Interviewer: How does a small protein grip a site that mixes exposed backbone, hydrophobic side chains and acidic groups? That is the problem on this GCN5-related N-acetyltransferase from Gloeobacter.

The target sequence is: MKGLPEGYHLRGGKAQDRRLLRRFLLALFAEQWPGQTAARSVDGLLARVFDLRLTPLWWVMQGSEAIGCLWLGRAWDQFSGTQNSYIHLLYVQPEHRRRGIGRFLIEWASEIARDQGDSQLTLQSLPENTPALSLYRAMGFQTRALFLTKTL

The 94-residue minibinder starts as: DEIQVIEIKSAANLRRRLRKALKKLSPKRRREQEARALRIYRRKAKKFPGETAFLYVHVWDDDDLEGDDRVQSLISIFFAADKAGRKSIKSAAQ

Folding the sequences together gives this model.
Amino acid sequence: MKGLPEGYHLRGGKAQDRRLLRRFLLALFAEQWPGQTAARSVDGLLARVFDLRLTPLWWVMQGSEAIGCLWLGRAWDQFSGTQNSYIHLLYVQPEHRRRGIGRFLIEWASEIARDQGDSQLTLQSLPENTPALSLYRAMGFQTRALFLTKTL
Amino acid sequence: DEIQVIEIKSAANLRRRLRKALKKLSPKRRREQEARALRIYRRKAKKFPGETAFLYVHVWDDDDLEGDDRVQSLISIFFAADKAGRKSIKSAAQ
């Protein structure tokens, strides 16, 4: 696999990184839904999903600063009837985008997923997130299904 | 709980290094993981003839499990396409 750009390095996640992951999740939510508070949603997600045994983390570092995150897990796929690898978070801080960091993290996740015996790597993305969708299509992702909601 | 990234140059080298890295697993589970890792290595090495592999291994205790399942592992094998790739993969153990 091709490496990270000069000045960046990868490190594995640790249990104390839960607070750092929370900050990255809040940053993503603020970007996707400006003007909405997300703390309750983020804290609920972390409480139910965060487990480094089952949901490993990797950080892209610039010096001592974390600027990118991959939070990987597995999810049941009702269409195949199997567990597939699932990206809970792929986030690169805006200032560090378009440098191949997102591509590196997807390749890293793909090798982990393949080596776990999963036949698919899956994620969810908002349809209006065009830059991310362009990256995902370039990396071989295809739309499988639509997640539809109705307000009650 | 320990993450290691180990440079691997051959199947024999992989088996030797993995046996050491997985010493906390039961003999049965260690043999299963070694066999699986060898299959992965041989499959990937065909695509990268003559290239060095990197064994990523994470071993941890799971307090919620007992017996043979208490010690868990995640194993993956990476091949770098360039010098930056070698550096990036190696840094994952930092």

Designer: It meets the site with strands, loops and its second and third helices. All structures and binding effects here are computed, and would need confirming by experiment.

Interviewer: What happens when the binder takes I40R, I77N, A81M and A92Q?

Designer: The variant ranks far worse. Binder Ile40 and Ile77 originally meet target Asp115, while Ala81 and Ala92 pair backbones with target Met1 and Leu10. Larger side chains might disrupt that close fit, but no reliable bound structure emerges to show it.

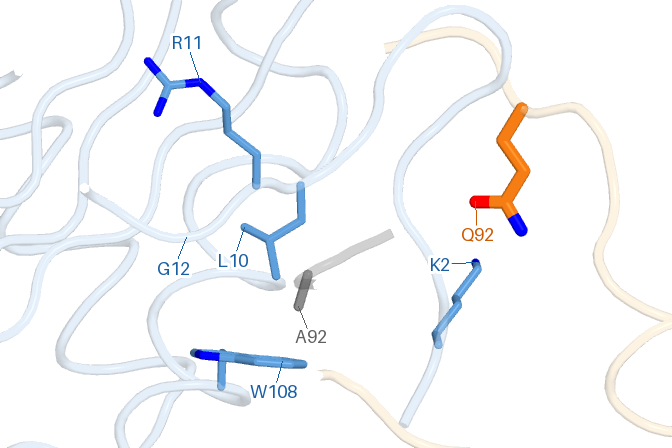
A92Q laid onto the earlier pose, with the old side chain gray, the new one orange, and target Leu10, Gly12 and Trp108 blue. The close-ups each come from a single predicted structure, whose polar contacts are dashed; some don't hold up in repeat predictions, and the text doesn't count them.

Interviewer: What about K44E with D82R?

Designer: They are predicted to destabilize the complex greatly. Binder Lys44, on the second helix, forms salt bridges with target Glu111 and Asp115, which would probably repel a glutamate. Binder Asp82's hydrogen bond to target Gly3 is also at risk, though the new geometry is uncertain.

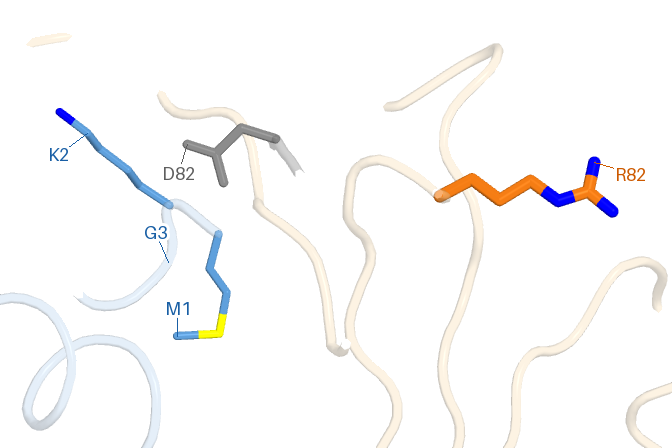
D82R laid onto the earlier pose, beside target Met1, Lys2 and Gly3.

Interviewer: And R36T, I75V, D82S and A84G?

Designer: The predicted effect is strongly negative, with no dependable placement. All four shorten side chains, so the hydrogen bonds from binder Arg36 and Asp82 to the target backbone at Asp115 and Gly3 may fall out of reach.

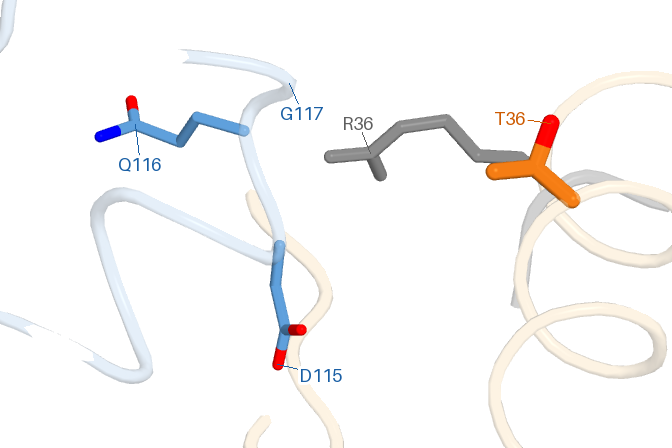
R36T laid onto the earlier pose, near target Asp115, Gln116 and Gly117.

Interviewer: How do F78W and G85S fare?

Designer: They underperform badly in silico. Binder Phe78, on the third strand, nestles among target Met1, Trp108, Glu111 and Ile112, while binder Gly85 just grazes the target's N-terminus. Tryptophan may be too bulky, but the variant's arrangement is unresolved.

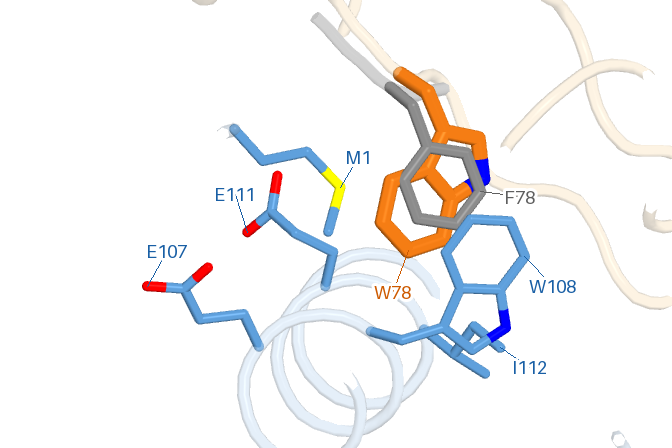
F78W among target Met1, Trp108, Glu111 and Ile112.

Interviewer: What does K44L do alone?

Designer: It is predicted to weaken binding sharply, leaving no trustworthy pose. Leucine cannot form salt bridges with target Glu111 and Asp115, which suggests that losing the lysine is costly even without added repulsion.

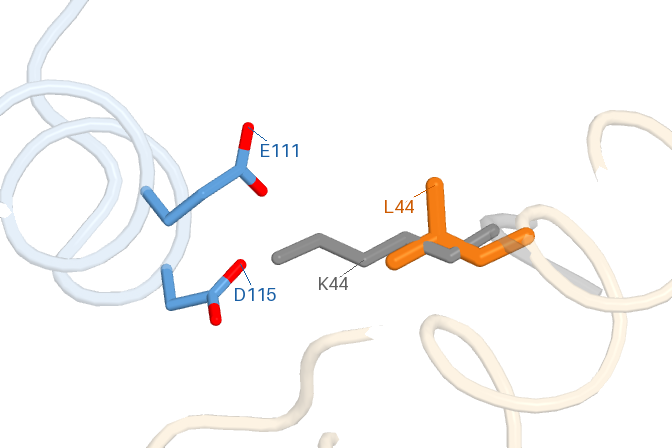
K44L laid onto the earlier pose, facing target Glu111 and Asp115.

Interviewer: And G85S alone?

Designer: It ranks better and becomes the running best. The serine, on the third helix, hydrogen-bonds to the backbone of target Met1 and rests against Lys2, although binder Ala81, Asp82 and Ala84 give up nearby contacts. This points to F78W as the trouble in the earlier pair.

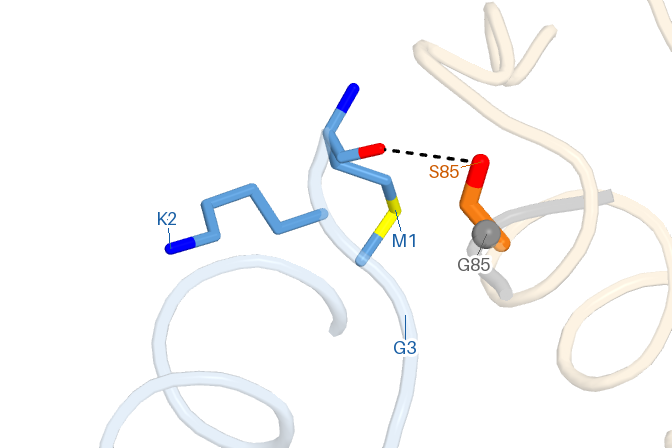
G85S beside target Met1, Lys2 and Gly3.

Interviewer: With that serine in place, what does I40S do?

Designer: The predicted effect is large and negative. Binder position 40 trades packing against target Asp115 for a hydrogen bond to it, while binder Arg36 and Ala92 lose bonds to the target backbone. A larger nonpolar side chain may help seat the second helix.

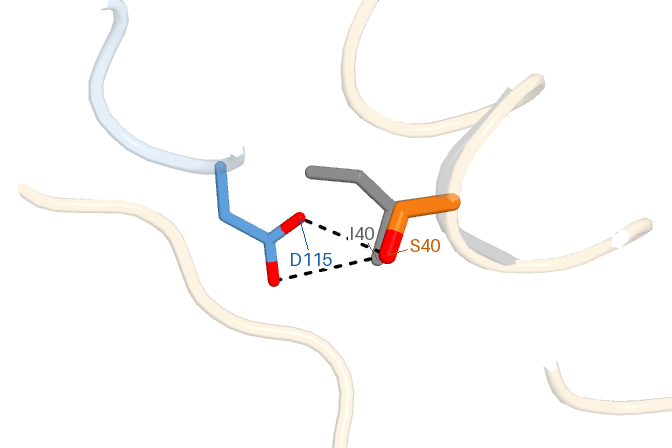
I40S near target Asp115, with the old binder laid onto the new pose.

Interviewer: What about K44V, D61E, S88I and I89L?

Designer: That variant ranks far worse and cannot be placed reliably. It removes binder Lys44's charge and the hydroxyl of Ser88, which hydrogen-bonds to target Leu4. It also reshapes binder Ile89, which lies against target Met1 and Trp108, so several causes are plausible.

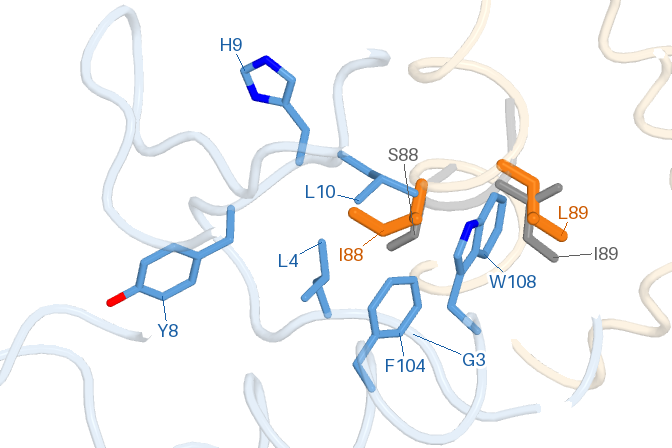
S88I and I89L laid onto the earlier pose, near target Leu4, Phe104 and Trp108.

Interviewer: How about H58R with L74R?

Designer: The pair underperforms in silico. The arginines hydrogen-bond to the backbone of target Leu52 and Arg53, but binder Leu74's packing against target Ile112 and Gln116 disappears. Binder Tyr56 also loses packing with target Trp58, and binder Ser76 its bond to target Asp115, perhaps outweighing the gains.

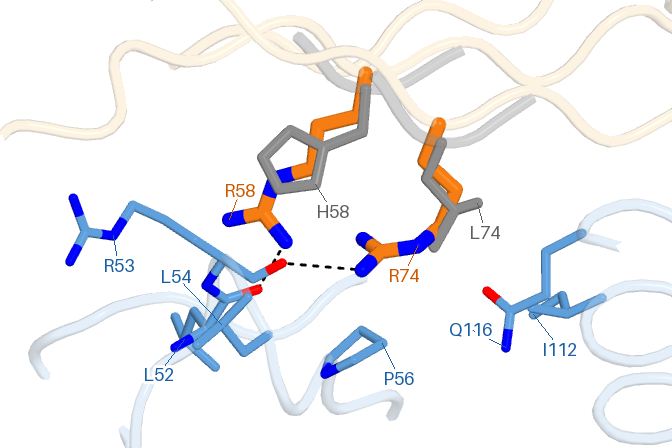
L74R and H58R with target Leu52, Arg53, Pro56, Ile112 and Gln116.

Interviewer: And Q33N, L74R, A81K and A84S?

Designer: Together they are predicted to stabilize the complex, and all carry forward. Binder Arg74 hydrogen-bonds to the backbone of target Leu52 and Arg53 and lies along Pro56 and Trp58, a setting suited to a long side chain tipped with donors. Binder Ser84 bonds to target Leu4's backbone, and binder Asp1 and Ile3 reach target Lys14. Binder Asn33 makes no lasting contact, and Lys81 loses the backbone pairing with target Met1. No substitution can claim the gain alone.

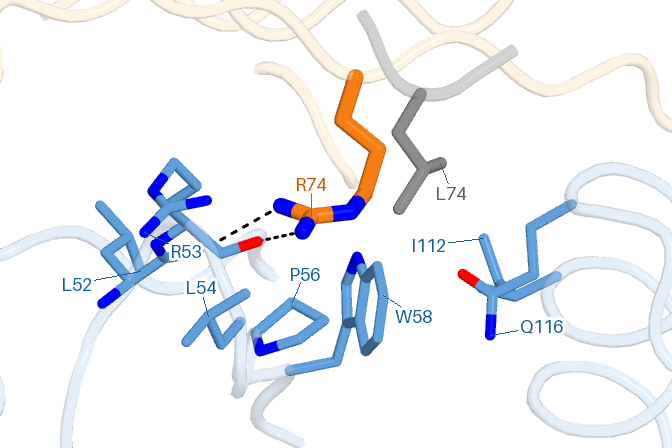
L74R with target Leu52, Arg53, Pro56 and Trp58.

Interviewer: What follows from E51A and D62N?

Designer: Binding is predicted to weaken. Binder Asp62 sits near target Asp51, so neutralizing it might seem helpful, but neither new loop residue holds a contact. Binder Asp1 and Ile3 also let go of the target, for reasons the local contacts don't explain.

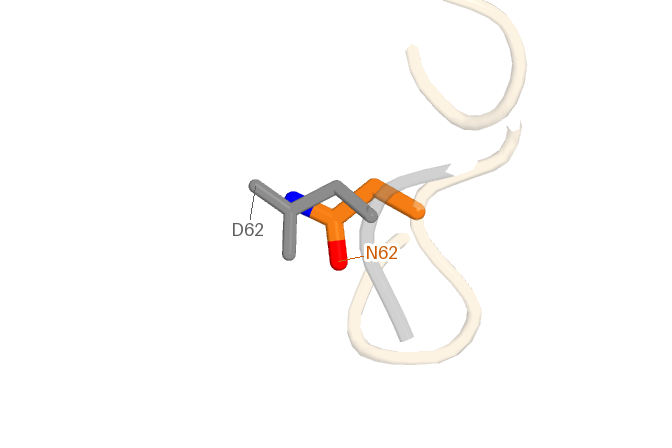
D62N, with the old binder laid onto the new pose.

Interviewer: What about I40L with Q72D?

Designer: It ranks about the same, so the running best stands. Leucine preserves the packing against target Asp115, whereas aspartate gives up binder Gln72's contact with target Arg53. Elsewhere, binder Lys81 regains its backbone pairing and Arg43 loses its salt bridge to target Asp115.

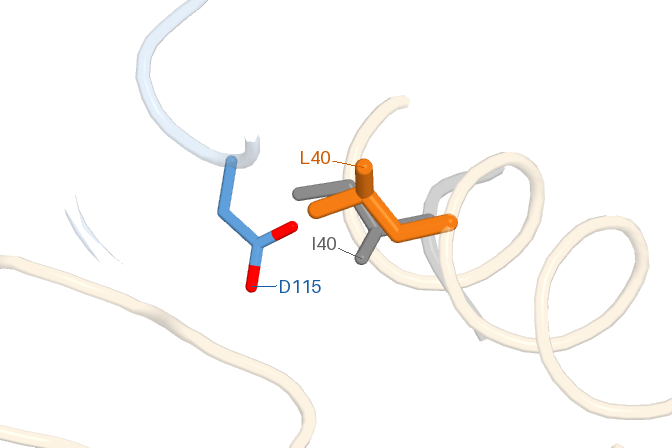
I40L beside target Asp115.

Interviewer: And F78W, A80V, S85F and S88L?

Designer: These are predicted to destabilize the complex severely, and no clear binding mode remains. All add bulk near the target's N-terminal stretch, and two remove serines that bond to its backbone. Crowding and lost hydrogen bonds could both contribute.

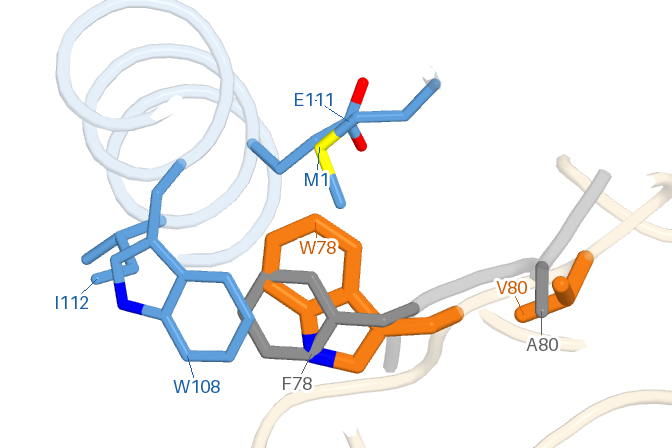
F78W and A80V near target Met1, Trp108, Glu111 and Ile112.

Interviewer: How does I40L do with S85G?

Designer: It outperforms the running best in silico and replaces it. Binder Leu40 still rests against target Asp115. Glycine gives up serine's bond to target Met1, but binder Lys81 pairs with that backbone again, Ser84 shifts its bond from target Leu4 to Gly3, and binder Ser88 also touches that glycine. Binder Arg43's salt bridge goes. The preference at position 85 may depend on its neighbors, though this variant doesn't isolate it.

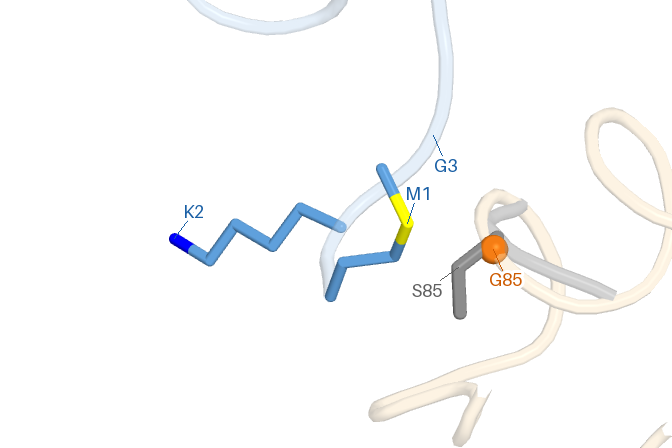
S85G beside target Met1, Lys2 and Gly3.

Interviewer: What do I3L and I77Y do?

Designer: Their predicted effect is strongly negative. Leucine loses binder Ile3's fit against target Gly12 and Lys14, perhaps because it branches differently. Binder Tyr77 keeps the backbone bond to target Asp115, but binder Arg36 loses its bond there and His58 leaves target Leu52.

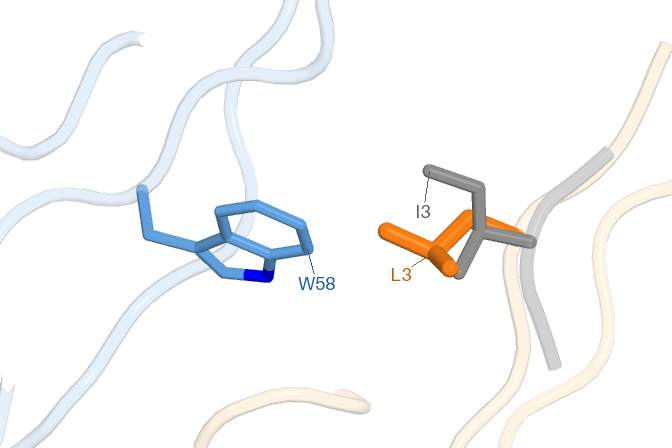
I3L with target Trp58, the old binder laid onto the new pose.

Interviewer: And I3V, R36F, Q72L and A80R?

Designer: The variant ranks far worse, with its placement in doubt. Phenylalanine cannot reproduce binder Arg36's hydrogen bond to the backbone of target Asp115, and valine may fall short of target Gly12 and Lys14. The other substitutions could matter too.

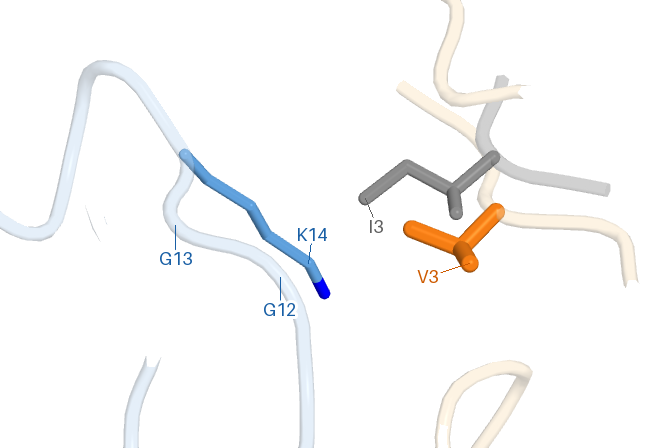
I3V near target Gly12, Gly13 and Lys14.

Interviewer: What does K44L do in this background?

Designer: Again it is predicted to weaken binding greatly, without a credible pose. The contacts gained elsewhere apparently cannot replace the salt bridges to target Glu111 and Asp115.

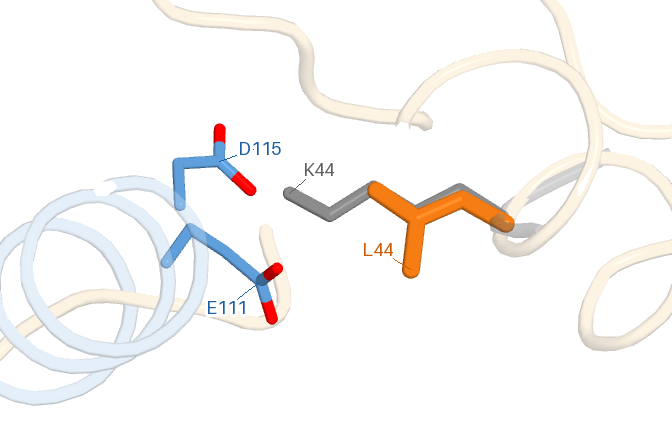
K44L laid onto the earlier pose, near target Glu111 and Asp115.

Interviewer: How about Y56F, S76A, A80P and S91R?

Designer: They underperform heavily in silico, with no settled geometry. Binder Tyr56, Ser76 and Ser91 hydrogen-bond to target Trp58, Asp115 and Leu10 respectively, and all lose their hydroxyls. Proline may also distort the third strand.

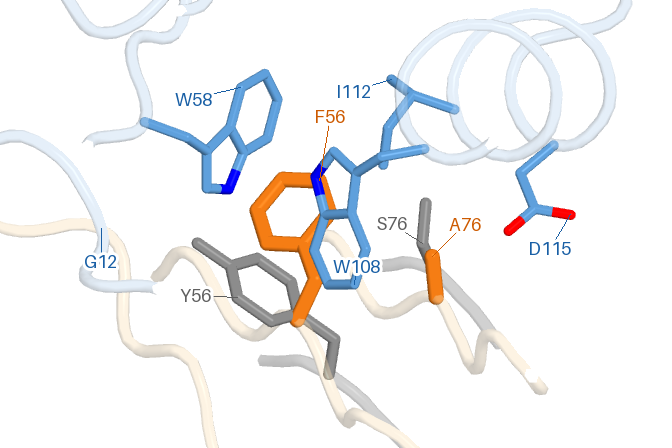
Y56F and S76A with target Trp58, Trp108, Ile112 and Asp115.

Interviewer: Which design comes out best overall?

Designer: The one carrying Q33N, I40L, L74R, A81K and A84S, with glycine restored at 85. It ranks far better than the start, and its interface is predicted with confidence.

Its sequence is: DEIQVIEIKSAANLRRRLRKALKKLSPKRRRENEARALRLYRRKAKKFPGETAFLYVHVWDDDDLEGDDRVQSRISIFFAKDKSGRKSIKSAAQ

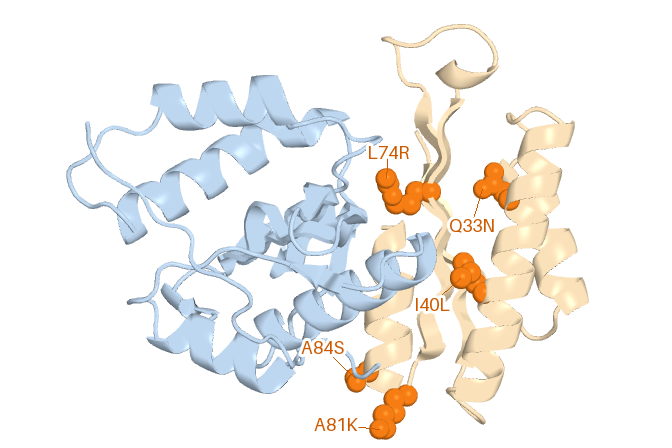
The final complex, with the target pale blue, the binder pale orange, and side chains that differ from the start as orange spheres.

Interviewer: So what does this target want from a binder?

Designer: The predictions most clearly favor lysine at binder position 44, facing target Glu111 and Asp115, with isoleucine or leucine at 40. They also favor binder Phe78 against the hydrophobic patch around target Trp108.

Less directly, since the evidence comes from combined substitutions, they favor binder Arg36 and Arg74 reaching exposed target backbone, Tyr56 against target Trp58, Ser76 at target Asp115, and Ile3 by target Lys14. Small residues at binder positions 84, 85, 88, 91 and 92 appear to let the third helix approach the target's N-terminal backbone. The things to avoid are losing the positive charge at 44, putting serine at 40, enlarging 78 to tryptophan, and crowding that helix face with bulky side chains.